# Mutating an antibody Fv against a Se/S carrier protein-like domain

The target was a putative Se/S carrier protein-like domain-containing protein from Bacillota, possibly a single domain of it.

Target sequence (residues unprefixed): MREFFVAFRSRAEAVRFYEDLSSYAISCKLINTPSSAKVGCGLSVKLFAKDMQQAKIVLQRGRYSSAIGFYYFGTNGSAIRL

Starting Fv (heavy chain H: and light chain L:, each numbered sequentially): VH: DVQLQESGPSLVKPSQTLSLTCSVTGDSDTLEAWSWIRKFPGNRLEYMGYVMVFGKAVYNPSLKSRISITRDTSKNQYYLDLNSVTTEDTATYYCANLNAIYWGQGTLVTVSA VL: DIVLTQSPATLSVTPGNSVSLSCRASQSVDGNLHWYQQKSHESPRLLIKAASIRESGIPSRFSGSGSGTDFTLSINSVETEDFGMYFCQQFIDKTMTFGGGTKLEIK

A model of the two together, with the target as the first chain:
């Protein structure tokens, strides 16, 4: 199953997004932002591609001002911005 | 591909502390929140609380004075401690992830003299 | 403090017939209402998330509807494997509660 993550500048917002997605019963995991994303230290929320559209809706509704972007993993495991 | 397994005593005496362990396998790189949920005789479910990797725990207010949920990151284990139990705490105890998609198989704990 | 009230407490049905199970919230949950099935000696299984979205692998005879405070789980043409307990659940603002359950049993 293809996975992606949403990176945040704010750790508090990443945790809130994880809790929001969880309240919708969406399978997701809180992770340390991969260094290959080159956005500094932080937290990200990883989830399955099948849930990407619902994740975008939740992100918009929750007004996440520190959301950086959506990323997936390339062939070498490096984070690639969508 | 996360697997959850509850363990601990099946019988606890009134006034003692009920202590259970949830062992999580299949994912070592996540900062997930893990929760405890119990089912009473008569089929009522009660959410007990959860704990984040960073030590923040959130408890059902009805249990707040008696409950502690903690973790050991080196063992990927999560613990439930429920103090001062009575026969009304007899239930099947489940661990689950925060979004309640993955559940352990449950462990029956009977509180009796 | 959100209370979920399920009705009826017990629902007897002949296989092949359709049923509806009700869940009412004491205040609005904005569609964050989920349905679980629990059969004897099994862990709960998520059926419907966010009021109306079937979880992967759930048969199409299960459907959910409602918003705000009034929610329904419908089972079209009940099968023998469907008997058991059904719970609604909400998770808003770190507050999680379950309804009291509806027992679906053979008539």
């Amino acid at each position: 199953m293809r996975e992606f993550f949403v990176a945040f500048r704010s750790r508090a917002e990443a945790v809130r997004f994880y809790e929001d997605l969880s309240s919708y019963a969406i399978s997701c995991k809180l992770i340390n932002t991969p260094s290959s994303a080159k956005v500094g230290c932080g937290l990200s929320v990883k989830l399955f591609a099948k849930d990407m559209q619902q994740a975008k809706i939740v992100l918009q509704r929750g007004r996440y001002s520190s959301a950086i972007g959506f990323y997936y993993f390339g062939t070498n495991g490096s984070a690639i911005r969508l | 591909d996360v697997q959850l397994q509850e363990s601990g005593p099946s019988l606890v005496k009134p006034s003692q502390t009920l202590s259970l362990t949830c062992s999580v396998t299949g994912d070592s790189d996540t900062l997930e929140a893990w929760s405890w949920i119990r089912k009473f005789p008569g089929n009522r479910l009660e959410y007990m609380g959860y704990v984040m990797v960073f030590g923040k725990a959130v408890y059902n207010p009805s249990l707040k004075s008696r409950i502690s949920i903690t973790r050991d990151t080196s063992k990927n284990q999560y613990y439930l401690d429920l103090n001062s139990v009575t026969t009304e705490d007899t239930a099947t105890y489940y661990c689950a992830n925060l979004n309640a998609i993955y559940w352990g198989q449950g462990t029956l704990v009977t509180v009796s003299a | 403090d959100i209370v979920l009230t399920q009705s009826p407490a017990t629902l007897s049905v002949t296989p092949g017939n359709s049923v509806s199970l009700s869940c009412r919230a004491s205040q609005s949950v904005d569609g964050n209402l989920h349905w679980y099935q629990q059969k004897s000696h099994e862990s709960p299984r998520l059926l419907i998330k966010a009021a109306s979205i079937r979880e992967s692998g759930i048969p199409s005879r299960f459907s959910g509807s409602g918003s705000g405070t009034d929610f329904t789980l419908s089972i079209n043409s009940v099968e023998t494997e469907d008997f058991g307990m059904y719970f609604c659940q909400q998770f808003i603002d770190k507050t999680m509660t379950f309804g009291g359950g509806t027992k679906l049993e053979i008539k």

All structures and outcomes here were computed, by assessing the interfaces of predicted complexes, and none was measured.

Step 1. H:T30R/H:L31M/H:L98D/L:N32L ranked worse than the starting design. H:T30 and H:L31 had lain along the target's K29–I31 strand, L:N32 against Y24, and H:L98 against helix residues Y18, E19 and S22. The variant could not be placed reliably, so its contacts were unknown, but aspartate beside the acidic E19 may have been unfavorable.

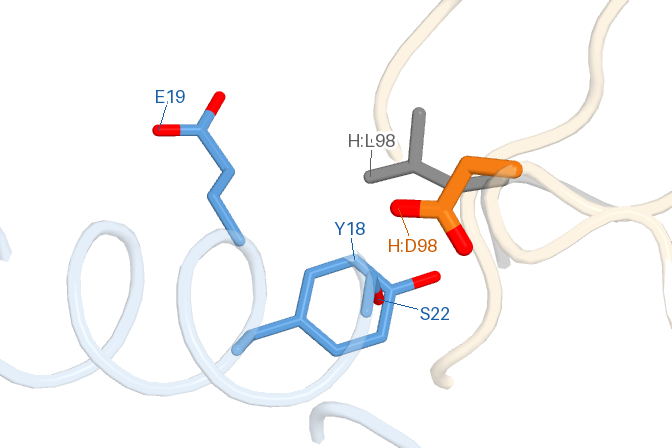
H:L98D overlaid on the earlier pose near Y18, E19 and S22, with the old side chain gray, the new one orange and target residues blue. Only one of the repeated predictions is pictured each time, with dashes for its possible hydrogen bonds; a bond that most other predictions lack is treated as absent in the text.

Step 2. With H:F54Y/L:N32L/L:K49I/L:K94N, predicted binding was weaker. H:F54 had rested against R11 and L43, and L:K94 had grazed E19. The framework residue L:K49 had touched A25 near the like-charged K50. Any relief of that repulsion was not enough, and no dependable pose emerged.

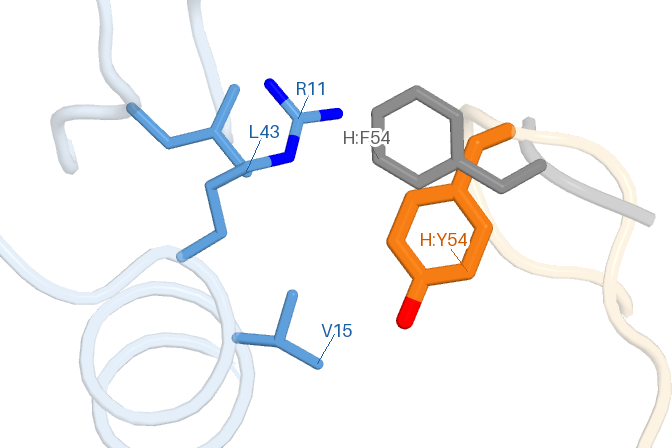
H:F54Y overlaid on the earlier pose near R11, V15 and L43.

Step 3. L:H34Y/L:F91N was predicted to be damaging. L:H34 had hydrogen-bonded to the S23 backbone and touched Y24 and A25, while L:F91 covered S22 and S23. The new arrangement was uncertain, but both mutations changed how the light chain could fit this helix end.

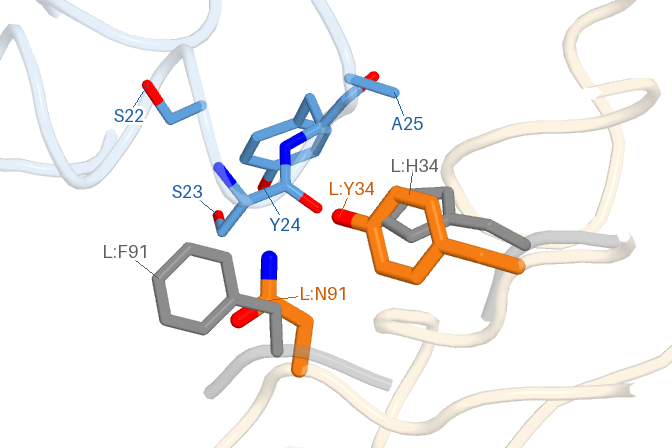
L:H34Y/L:F91N overlaid on the earlier pose near S22, S23, Y24 and A25.

Step 4. H:D29T/H:Y50D/H:N99A/L:F91Y ranked worse. It removed the groups through which H:Y50 hydrogen-bonded to E19 and H:N99 to the I26 backbone, and altered the ring over S22 and S23. H:D29 had only brushed I31. Without a reliable model, no single mutation could be blamed.

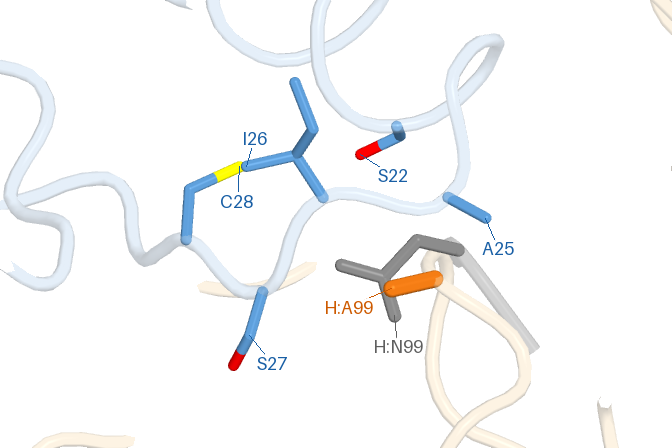
H:N99A overlaid on the earlier pose near S22, A25, I26, S27 and C28.

Step 5. Predicted binding weakened with H:E32Y/L:H34M. An acid lying against K29 became a bulky ring, and methionine could not reproduce the histidine's hydrogen bond to S23. Either might have mattered, but the pose was unresolved.

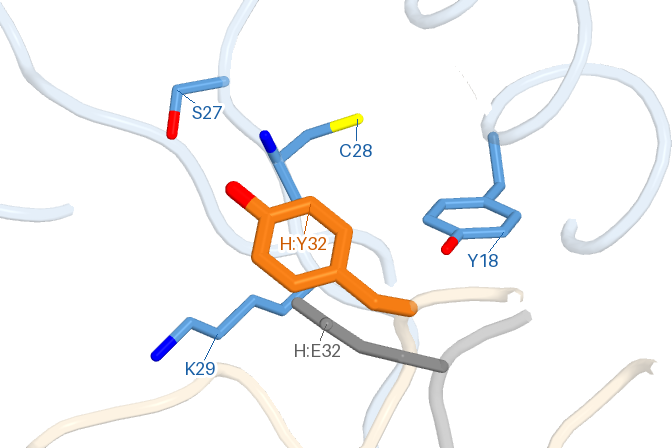
H:E32Y overlaid on the earlier pose near Y18, S27, C28 and K29.

Step 6. H:Y50F/H:L98I/H:I101V/L:S56R was predicted to be damaging. It deleted the hydroxyl that bonded to E19, reshaped the CDR-H3 side chains against the helix and S27, and introduced a positive charge where L:S56 had skimmed K50. Although mostly conservative, the set yielded no trustworthy pose.

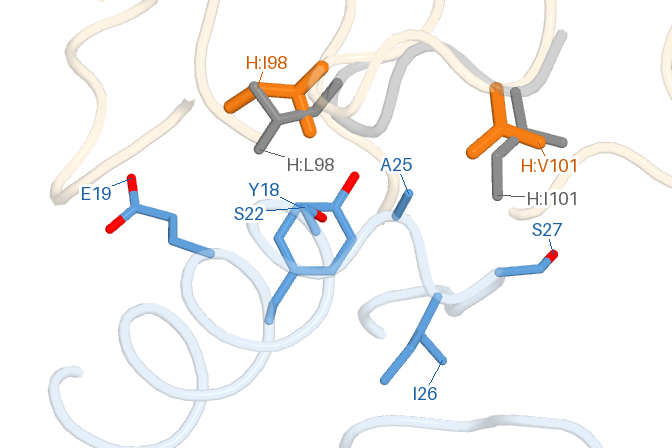
H:L98I/H:I101V overlaid on the earlier pose near Y18, E19, S22, A25, I26 and S27.

Step 7. L:N32D/L:F91W ranked worse, with an uncertain binding mode. It put a charge where L:N32 had touched Y24 and a larger ring where L:F91 had met S22 and S23. Burial of the charge or crowding by the ring was a possible cause.

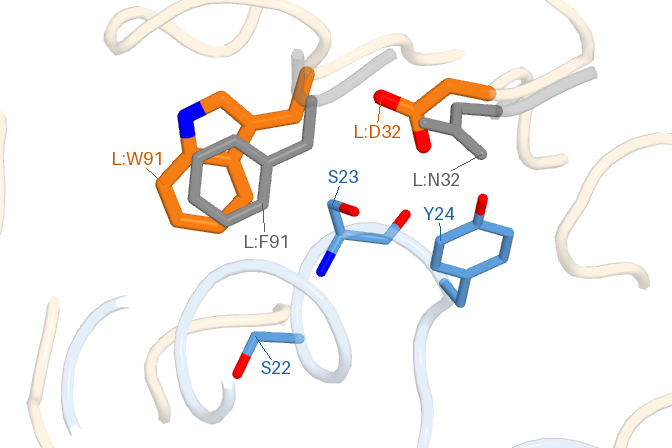
L:F91W/L:N32D overlaid on the earlier pose near S22, S23 and Y24.

Step 8. For H:E32Y/H:F54I/H:Y102G/L:F91K, predicted binding was weaker. Besides changing the partner of K29, it removed aromatic rings beside R11 and L43, at the edge of S27, and over S22 and S23. Lost packing surface was a plausible cost, though the complex could not be modelled convincingly.

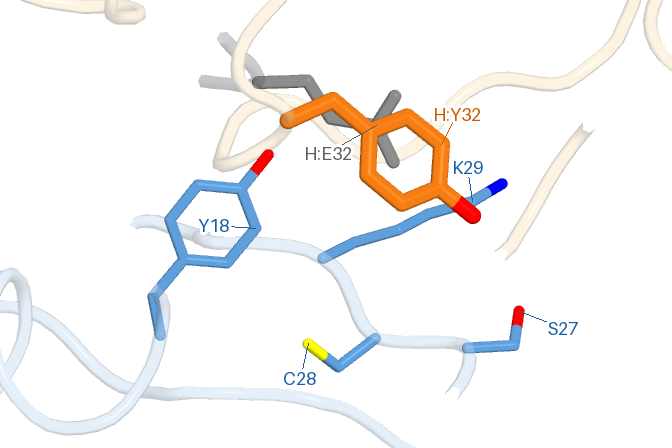
H:E32Y overlaid on the earlier pose near Y18, S27, C28 and K29.

Step 9. H:E32L/H:Y50S/L:K49G/L:K94Y ranked worse. The side chains that had reached E19 from H:Y50 and A25 from L:K49 were shortened or removed, and charges near K29 and E19 disappeared. What replaced those contacts remained unclear.

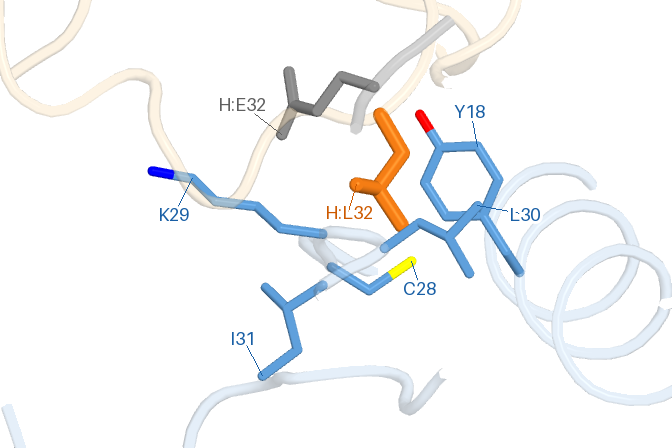
H:E32L overlaid on the earlier pose near Y18, C28, K29, L30 and I31.

Step 10. H:Y50L/L:N32G was predicted to be damaging. Leucine could not hydrogen-bond to E19, and glycine left no side chain to meet Y24. The pose was unreliable, so the two effects could not be examined.

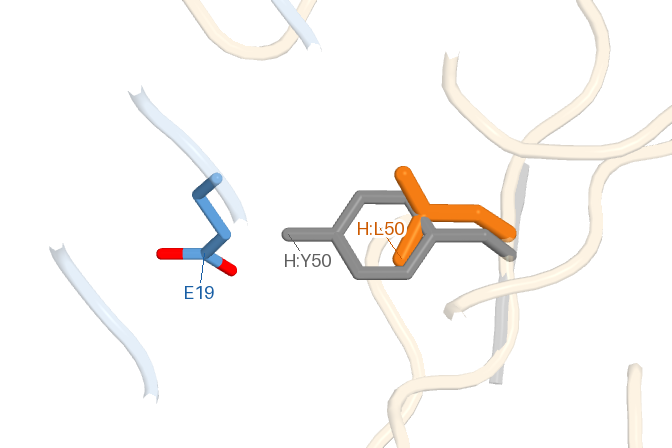
H:Y50L overlaid on the earlier pose near E19.

Step 11. H:T30E/H:L31Y/L:A50W/L:F91S gave weaker predicted binding and no settled pose. H:T30 had touched K29, and H:L31 had made a backbone hydrogen bond with L30. Large rings replaced H:L31 and L:A50, which had grazed Y24 and Q54, while the ring over S22 and S23 was lost. The starting design remained the best design so far.

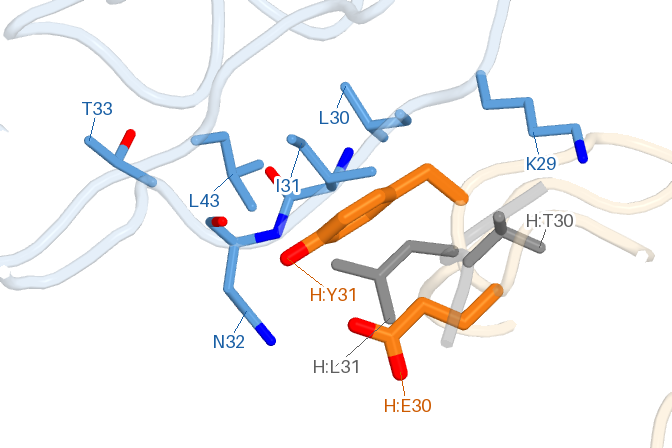
H:L31Y/H:T30E overlaid on the earlier pose near K29, L30, I31, N32, T33 and L43.

Step 12. H:M52R/L:D93N ranked far better and became the best design so far. H:M52, in CDR-H2, had lain against V15 and Y18, whereas arginine formed a salt bridge with E19. H:V53 gained contact with Y18 and L30, and H:F54 with V15, so neighbors covered the hydrophobic patch that methionine had left. The H:Y50 hydrogen bond to E19 was lost, as were contacts of H:L98 with Y18 and L:F91 with S22. L:93 had no steady target contact in either form, making arginine the likelier cause, although it was not tested alone.

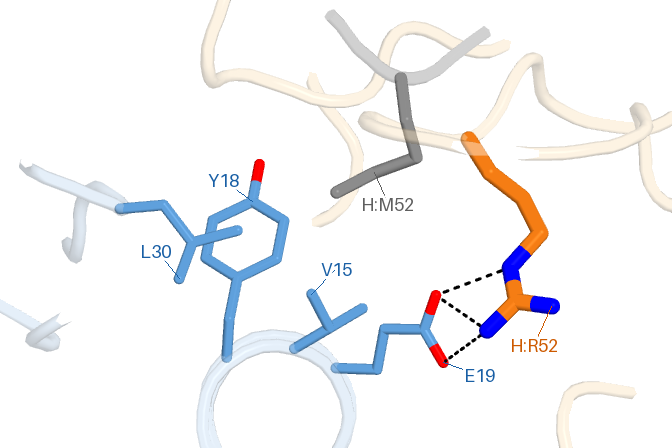
H:M52R with V15, Y18, E19 and L30.

Step 13. Predicted binding was far weaker with L:H34F/L:S56D, and the pose became uncertain. Aspartate might have complemented the nearby K50, but phenylalanine lacked the ring nitrogen needed to bond to the S23 backbone. Together with steps 3 and 5, this suggested that histidine's particular size and polarity suited the site.

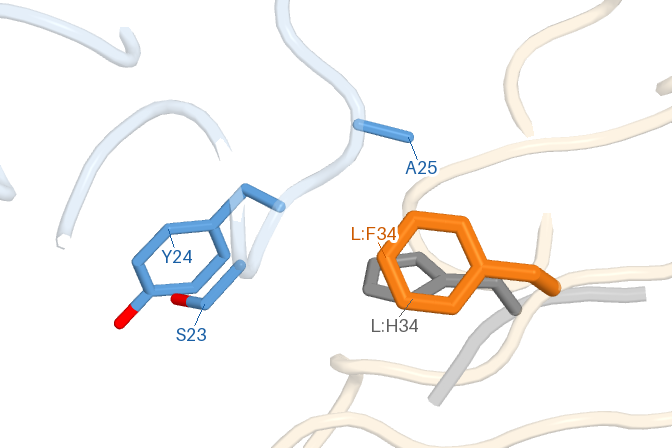
L:H34F overlaid on the earlier pose near S23, Y24 and A25.

Step 14. H:E32Q/H:N99A was predicted to be highly advantageous and was carried forward. H:Q32 still touched K29 but gave up the salt bridge glutamate had made in the preceding best design. H:A99 stayed against S22 and A25 while losing its contact and hydrogen bond with I26. Elsewhere, L:I53 met Q54 and L:E55 formed a salt bridge with K50. The local losses did not explain the gain; the smaller CDR-H3 residue perhaps let the light chain settle closer. H:N99A had also appeared in step 4, so its effect could not be judged apart from its context.

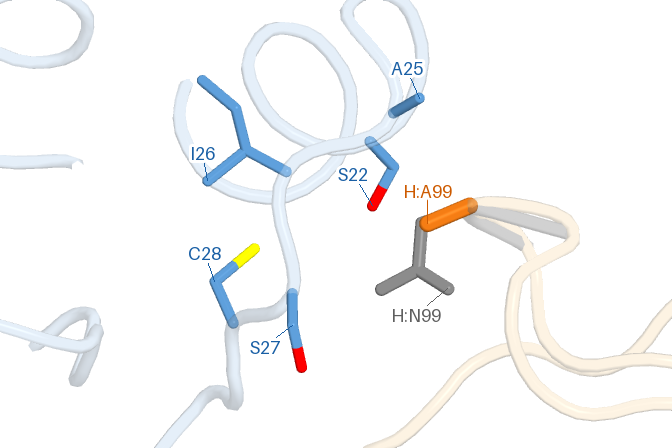
H:N99A with S22, A25, I26, S27 and C28.

Step 15. H:L31V/L:N32T ranked worse than the best design so far. The shorter valine lost leucine's contacts with L30 and I31. L:T32 lay against S23 and Y24 but lacked the hydrogen bond that asparagine had by then formed with the S23 backbone. Renewed contact between L:F91 and S22 apparently did not compensate.

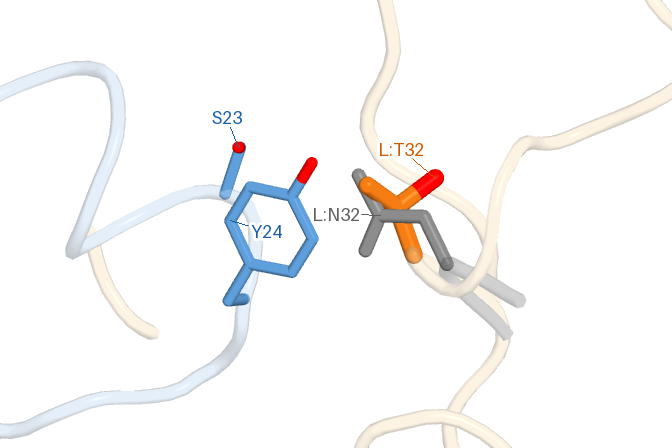
L:N32T with S23 and Y24.

Step 16. With H:T30Y/H:L31V/H:A100L/L:N32T, predicted binding was stronger, and all four mutations were kept. H:T30 had by then lost steady contact with the target, but tyrosine spread across L30, I31 and L43. H:V31 only brushed L30, and L:T32 behaved as in step 15. H:S28 touched K29, and both it and H:Q32 hydrogen-bonded to the L30 backbone. The H:D27 salt bridge with K29 and the H:F54 contact with L43 disappeared. Comparison with step 15 assigned the recovery to H:T30Y/H:A100L. Since H:L100 made no steady target contact, the ring covering the hydrophobic strand residues was the probable reason.

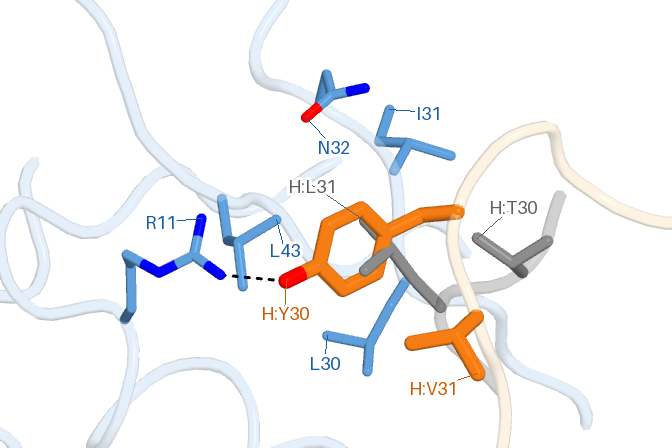
H:T30Y/H:L31V with R11, L30, I31, N32 and L43, the old binder overlaid on the new pose.

Step 17. H:F54D/H:I101L/L:D30L/L:H34I ranked far worse. H:D54 lost the ring's contacts with R11 and V15, and formed no salt bridge in return. H:L101 kept S27 but lost I26, and L:L30 lost a marginal contact with Y24. L:I34 retained only A25, giving up Y24 and the S23 hydrogen bond. Contacts of H:S28 with K29, H:Y30 with I31 and L:T32 with S23 also vanished, suggesting a general loosening.

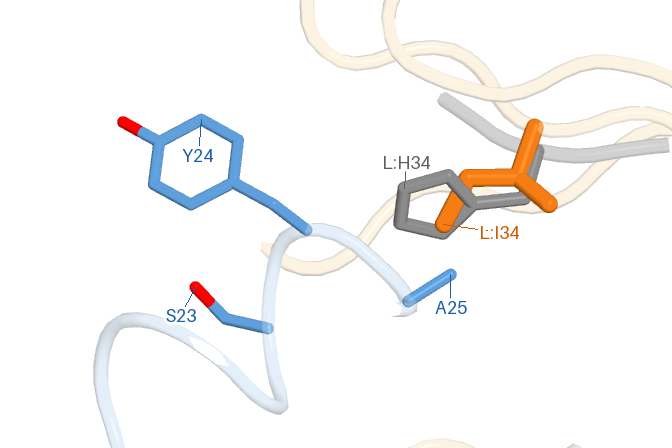
L:H34I with S23, Y24 and A25.

The best design overall came from step 16 and carried H:T30Y/H:L31V/H:E32Q/H:M52R/H:N99A/H:A100L/L:N32T/L:D93N. It ranked far better than the start, and its interface was predicted with confidence.

Final Fv: VH: DVQLQESGPSLVKPSQTLSLTCSVTGDSDYVQAWSWIRKFPGNRLEYMGYVRVFGKAVYNPSLKSRISITRDTSKNQYYLDLNSVTTEDTATYYCANLALIYWGQGTLVTVSA VL: DIVLTQSPATLSVTPGNSVSLSCRASQSVDGTLHWYQQKSHESPRLLIKAASIRESGIPSRFSGSGSGTDFTLSINSVETEDFGMYFCQQFINKTMTFGGGTKLEIK

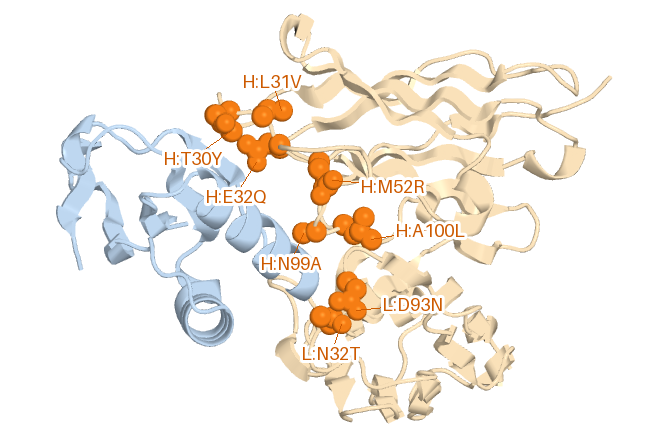
The whole final complex, with the target pale blue, the binder pale orange and side chains that differ from the start as orange spheres.

Against this target, the predictions favored hydrophobic cover over the helix and strands: an aromatic H:Y30 on L30, I31 and L43, H:V53 on V15, Y18 and L30, and H:F54 on R11 and V15. They favored neutral polar residues, H:S28 and H:Q32, bonding to the L30 backbone, while salt bridges to K29 appeared dispensable. Arginine at H:52 accompanied a large gain, although its bridge to E19 was not among the final contacts.

From E19 through S27, the favored arrangement combined aliphatic H:L98 and H:I101 with a small H:A99, a hydrogen bond from H:Y102 to S27, and L:H34 and L:F91 at the helix end. Farther along, L:E55 paired with K50 and L:K49 with D51. The predictions argued against shortening H:L31 without other cover for the strand, making H:54 or H:98 acidic, and replacing L:H34, L:F91 or H:Y50. Every variant with such a change ranked worse, but each carried other mutations, so these cautions remained inferences.